Side-chain changes in a nanobody designed against a Bacillaceae monooxygenase

The target is an antibiotic biosynthesis monooxygenase from Bacillaceae.

Target sequence: MQLQLRLLQANEEKGGELFRSLSKVAKSSREENGCIQYVLHRSLEDEDVYVLYETWTDEEALHNHIQSAHYQTYRSEIEPIVKDRSVYKLEKLGS

Starting nanobody, numbered sequentially along the chain: QVQLQESGGGLVQAGGSLRLSCAASEHTDSLKIAGWFRQAPGKEREFVAAIWLSLGSTYYADSVKGRFTISRDNAKRTQYLQMSSLKPEDTAVYYCAAQDNYDGPVRESDYKYWGQGTQVTVSS

Backbone model:
Amino acid sequence: MQLQLRLLQANEEKGGELFRSLSKVAKSSREENGCIQYVLHRSLEDEDVYVLYETWTDEEALHNHIQSAHYQTYRSEIEPIVKDRSVYKLEKLGS
Amino acid sequence: QVQLQESGGGLVQAGGSLRLSCAASEHTDSLKIAGWFRQAPGKEREFVAAIWLSLGSTYYADSVKGRFTISRDNAKRTQYLQMSSLKPEDTAVYYCAAQDNYDGPVRESDYKYWGQGTQVTVSS
């Protein structure tokens, strides 16, 4: 299982455009066979910050996701409007 | 932390072959995609080839497809670019690069680690 958290900060006044692009890719991504979760969040502390929480069955599922047309479209759409983008690969800890 | 070092550049005649190597110093277990980019004088750096390290899937720019082959020797922590049927337009500084995420093989902005570059010159 592959867990990822992606943080995206929009350029000033571009949060609405970022939200629309993220909403589209999230919808298509949830329909992929290997997608367990694909959840879009917005920061309560900074309205220009969005977070994707993603869970994929395996690395091949993630590979297929980044090769998809909807992923490539989203990456092209956000490139001019995102100020900062970070990815964290996660391991679930017991508790 | 991850340091990349290219080798194998040089002068070669058109139609010739050359193999570039890129060795990683440490922490290679975190790397997910390895790639090669090139920059000709007066031009922007462009994608050449990439490999998804765990799966072995390979990606090539259209301009080099069928002529260049990317590969990886995991035991040596080294990636290779085998270049064949070289043309004068392949003349450039070649950079190896790597990313520790799965953001895609083609976009320069997704690569975090970069080598210093090695010159390849193809004479007519």

Every structure and effect on binding described here is a computed prediction, not a measurement.

The first candidate carries S57Q in CDR2 and is probably a neutral change. The binder's S57 only grazes H63 on a target helix, whereas the longer glutamine rests against it. That extra contact apparently adds little, and the starting design stays in place.

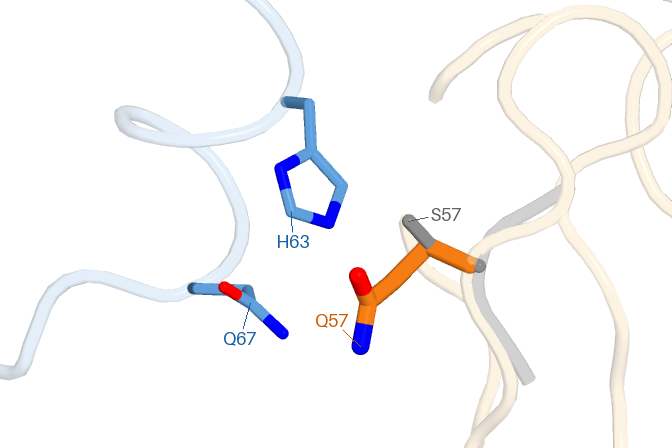
Binder substitution S57Q near target H63 and Q67, with the old side chain in gray, the new one in orange and target residues in blue. Each close-up shows one of several predicted models, with close polar atoms joined by dashes; the text counts only contacts that most of the models share.

If the binder undergoes W52R in CDR2 and R107T in CDR3, its complex is predicted to form far less readily. Binder W52 lies against the target's helical E59, H63 and I66 and hydrogen-bonds to E59, while binder R107 hydrogen-bonds to target Q72 and S76. The candidate has no reliable docked position. Trading a broad ring for a flexible charge may be costly, but shortening R107 could matter too. Neither substitution is kept.

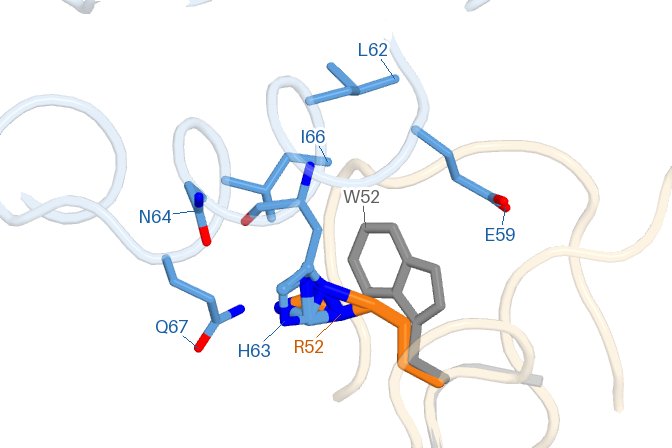
Binder substitution W52R with target E59, L62, H63, N64, I66 and Q67.

The L55S change in CDR2 is predicted to hurt binding severely. The binder's leucine leans on target H63, and with serine the model cannot place the nanobody with confidence. A small polar group probably covers this helix surface less well, so leucine stays.

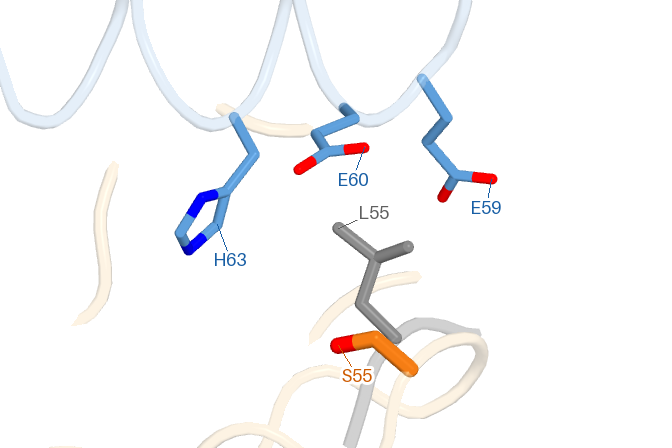
Binder substitution L55S, overlaid on the earlier design's pose, with target E59, E60 and H63.

For K32S in CDR1 with N101Y in CDR3, the forecast is better binding. Binder K32 sits at the fringe of target K89, a strand residue of the same charge. Serine removes that potential repulsion and accepts a hydrogen bond instead. The binder's new Y101 contacts target V87 as asparagine did, but offers its hydrophobic side chain a ring. Backbone hydrogen bonds also appear from binder S30 to target K89 and from binder Y102 to target Q4, while those from binder D103 to target Y71 and R75 disappear. Either substitution could be responsible, and together they make the best design so far.

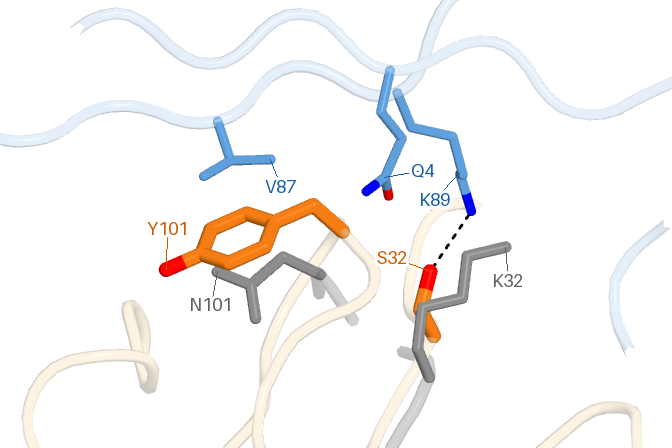
Binder substitutions N101Y and K32S with target Q4, V87 and K89.

Adding W52V and D110Y probably gives a much worse binder. Binder W52 now covers target L62, H63 and I66, and D110 in CDR3 forms salt bridges with target R75 and R85. Valine is hydrophobic but much smaller than tryptophan, and tyrosine lacks aspartate's charge. No convincing complex emerges, so the two effects cannot be separated, and both substitutions are dropped.

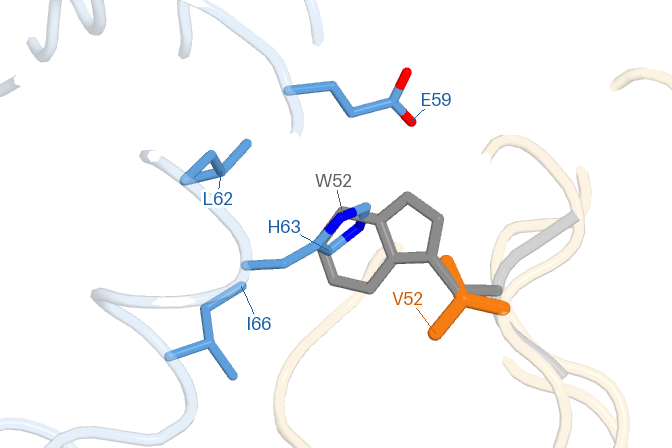
Binder substitution W52V with target E59, L62, H63 and I66.

With Y101F and D103N, both in CDR3, the complex is expected to form far less readily. Binder Y101, beside target V87, loses only its hydroxyl. Binder D103 loses the charge that pairs with target R6, R75 and R85. That seems the likelier problem, although the paired change and an uncertain docking leave it unproven. The candidate is discarded.

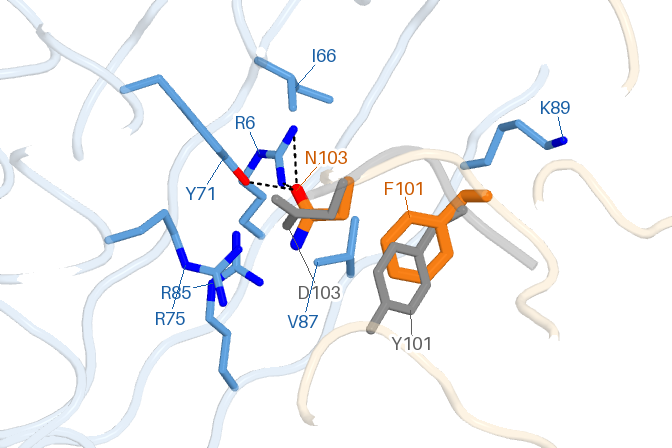
Binder substitutions D103N and Y101F with target R6, I66, Y71, R75, R85, V87 and K89.

Combining Y59L in CDR2 with the reversal Y101N is predicted to weaken binding sharply. Binder Y59 hydrogen-bonds to target H63, whereas leucine has no polar tip and makes no lasting contact. Binder N101 still meets target V87, but the hydrogen bonds from binder S32 to target K89 and from binder Y102 to target Q4 vanish. Both positions may contribute, and both keep their tyrosines.

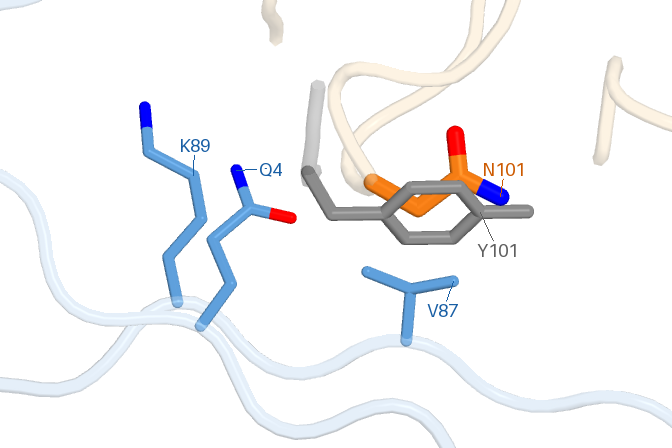
Binder substitution Y101N with target Q4, V87 and K89.

The short version for S57K is that binding is likely much better. Where the binder's serine hardly reaches target H63, lysine lies along it and forms a salt bridge with target E60. Glutamine also reached H63 without a predicted benefit, so engaging the acidic E60 is the plausible difference. This candidate becomes the best design so far.

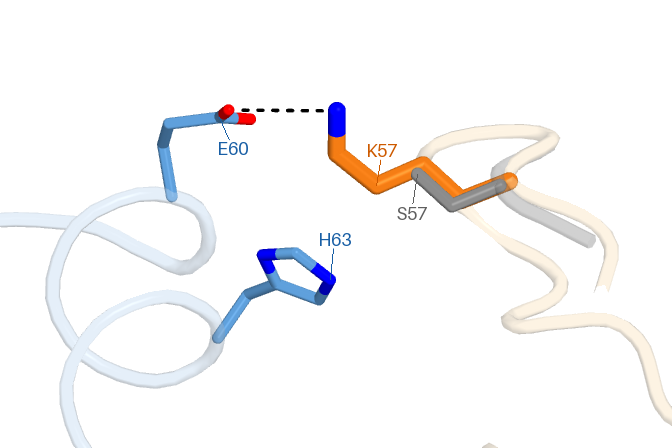
Binder substitution S57K with target E60 and H63.

Y102F in CDR3 probably makes a far poorer binder. The binder's tyrosine nestles among target Q4, E59, L62 and K89, hydrogen-bonding to E59 and, through its backbone, to Q4 and R6. Phenylalanine ends up against target H63 and I66 instead, and binder W52 loses its hold on target E59, L62 and I66. The hydroxyl appears to help fix the ring between helix and strands, so Y102 stays.

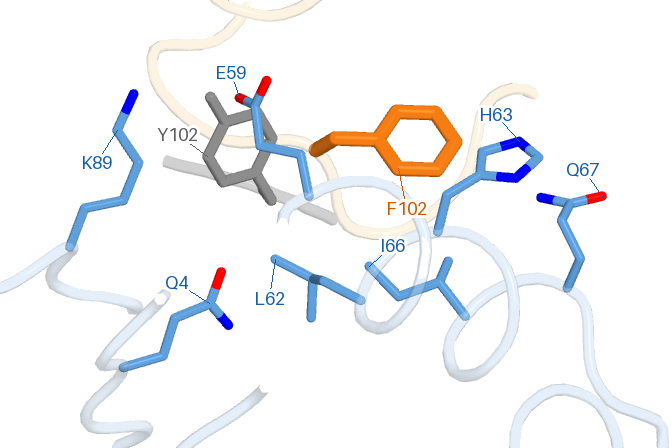
Binder substitution Y102F with target Q4, E59, L62, H63, I66, Q67 and K89.

If the binder takes on Y101R, the modelled complex forms much less readily. Arginine still touches target V87, but binder S32 loses its hydrogen bond to target K89, binder Y102 its backbone bond to target Q4, and binder D103 its salt bridge to target R75. A positive charge is plausibly unwelcome on strands that already carry R85 and K89. Tyrosine is retained.

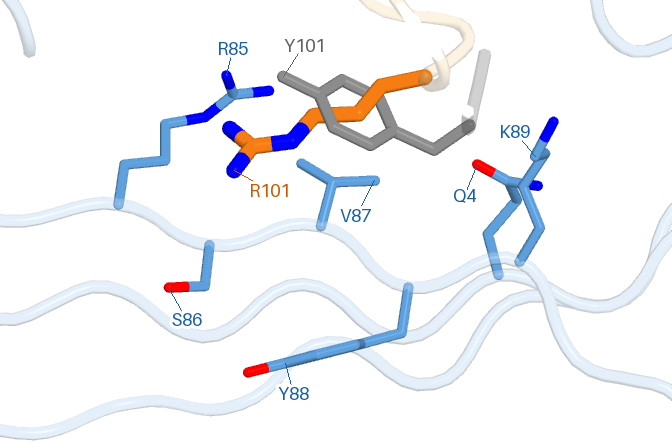
Binder substitution Y101R with target Q4, R85, S86, V87, Y88 and K89.

The pair S32K and R107S is computed to hurt binding badly. Restoring the binder's lysine replaces a hydrogen bond to target K89 with contact between like charges. Serine at binder position 107 escapes a similar charge conflict with target R75, but gives up most of the contact with it and the hydrogen bond to target Q72. Either change could explain the decline, and neither is carried forward.

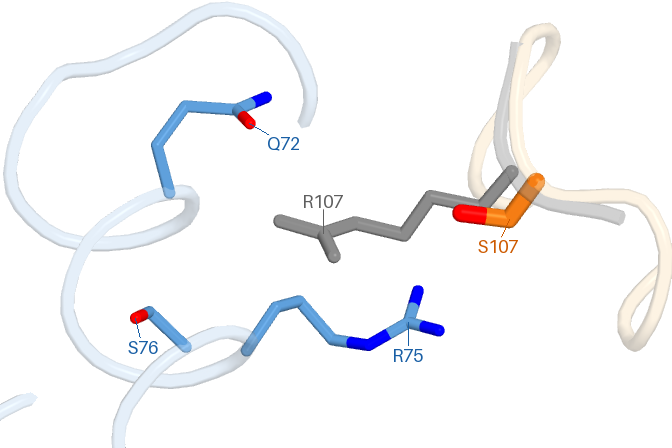
Binder substitution R107S with target Q72, R75 and S76.

For K57H with G104E in CDR3, the outlook is better predicted binding. Binder H57 still lies on target H63 and engages E60 through a hydrogen bond in place of the salt bridge. Binder G104, with no side chain, only brushes target I66, while glutamate fills the space against I66, Y71 and R75 and pairs with R75's charge. Binder R107 also trades target Q72 for a salt bridge to E79. The glutamate is an appealing explanation, but it is not tested alone. Both substitutions enter the best design so far.

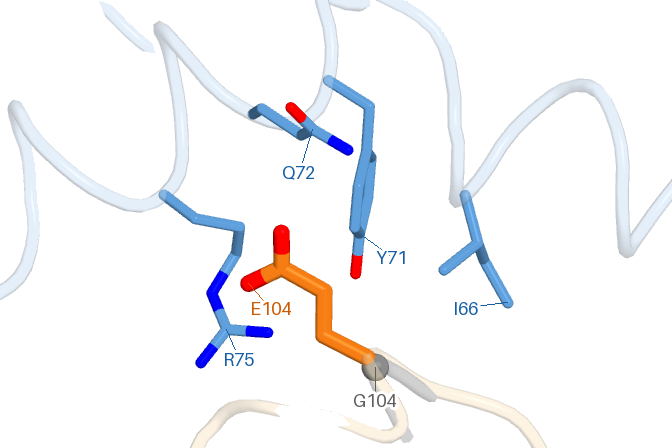
Binder substitution G104E with target I66, Y71, Q72 and R75.

The D103G candidate is probably a much weaker binder. The binder's aspartate bridges target R6, R75 and R85 and hydrogen-bonds to Y71, whereas glycine merely skims I66. Binder S32, W52 and Y102 lose contacts as well. This single change suggests that the carboxylate anchors CDR3 in the basic patch, though glycine may also loosen the loop. D103 stays.

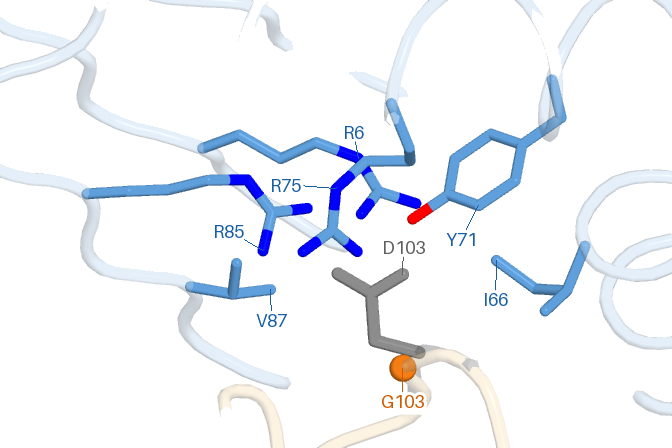
Binder substitution D103G with target R6, I66, Y71, R75, R85 and V87.

With L55S and D110E, the complex is expected to form less readily. Binder L55 now rests on target E59 and E60. Serine swaps that packing for hydrogen bonds to E59, while binder W52 and Y102 lose theirs to the same residue. Binder E110 preserves aspartate's salt bridges to target R75 and R85. Given its earlier result alone, L55S is the stronger suspect, but the longer acid may contribute. Both are set aside.

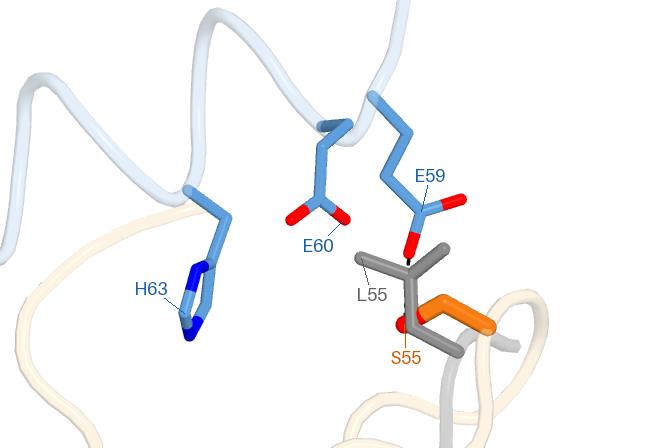
Binder substitution L55S with target E59, E60 and H63.

The Y59L change on its own hurts predicted binding. The binder loses its tyrosine hydrogen bond to target H63, and leucine scarcely reaches target Q67. New contacts elsewhere, including one between binder R107 and target S76, apparently do not compensate. The position seems to need tyrosine's reach or hydroxyl, and Y59 is kept.

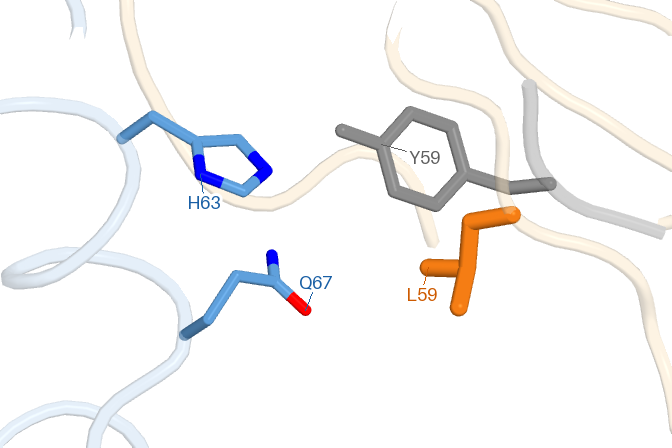
Binder substitution Y59L with target H63 and Q67.

In short, W52Y with R107Y likely means far worse binding. The smaller ring at binder position 52 keeps target H63 but loses E59 and I66. Binder Y107 lies against target R75 and E79 but cannot form arginine's salt bridge to E79. An aromatic ring may simply be an incomplete replacement at either site, and the candidate is not adopted.

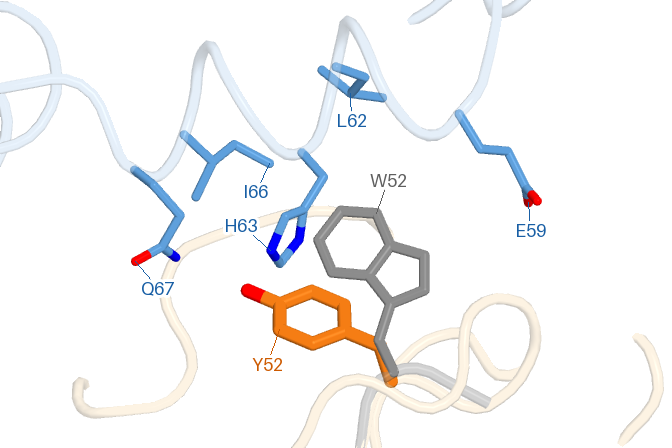
Binder substitution W52Y with target E59, L62, H63, I66 and Q67.

Y102Q probably yields a far worse binder. Glutamine still hydrogen-bonds to target Q4 and E59 and touches L62 and K89, but the backbone bond to target R6 goes, as do the bonds from binder S30 and S32 to target K89. Taken with Y102F, this suggests that the site needs both a rigid ring and a polar tip. Tyrosine remains.

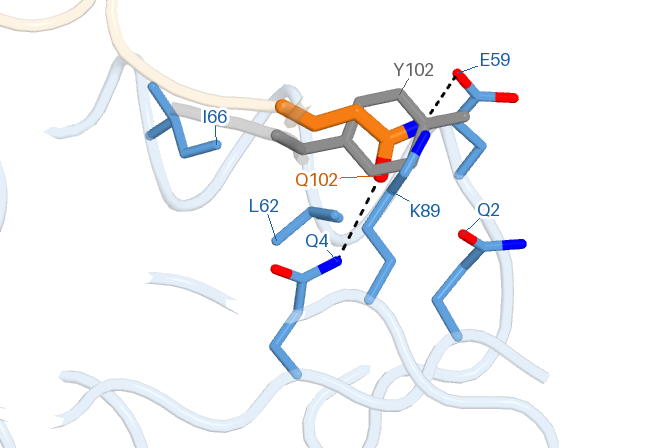
Binder substitution Y102Q with target Q2, Q4, E59, L62, I66 and K89.

The best design overall carries K32S, S57H, N101Y and G104E. It is predicted to bind far better than the start, with a confidently modelled interface.

Final sequence: QVQLQESGGGLVQAGGSLRLSCAASEHTDSLSIAGWFRQAPGKEREFVAAIWLSLGHTYYADSVKGRFTISRDNAKRTQYLQMSSLKPEDTAVYYCAAQDYYDEPVRESDYKYWGQGTQVTVSS

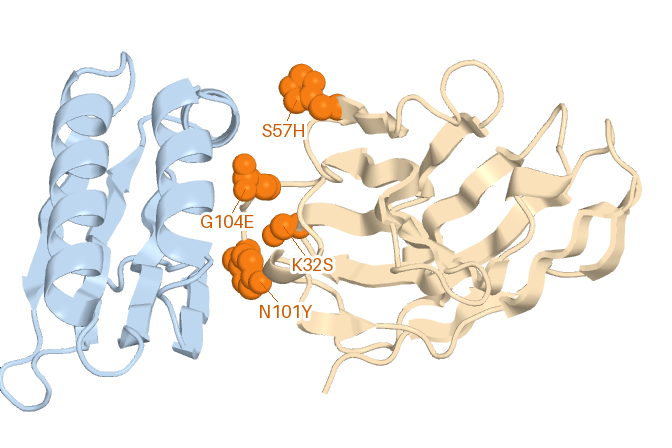
The whole final complex, with the target in pale blue, the binder in pale orange and side chains that differ from the start as orange spheres.

Against the target's basic patch of R6, R75 and R85, the predictions favor acidic side chains. Binder D103 has the clearest support, with E104 and D110 alongside it. Binder Y102 ties the target's strands to helical E59 and L62, and neither phenylalanine nor glutamine replaces it. Near target V87 and K89, the favored combination is an uncharged ring at binder position 101 and a small hydrogen-bonding residue at 32.

Along the target helix from E59 to I66, the predictions favor binder L55 for packing, Y59 for its hydrogen bond to H63, and lysine or histidine at 57 to engage E60. Binder W52 and R107 also look worth keeping, although they are only ever changed alongside another substitution. The changes to avoid are positive charge near target K89, loss of the acid at binder position 103, and smaller side chains at these packing sites, even when they offer new hydrogen bonds.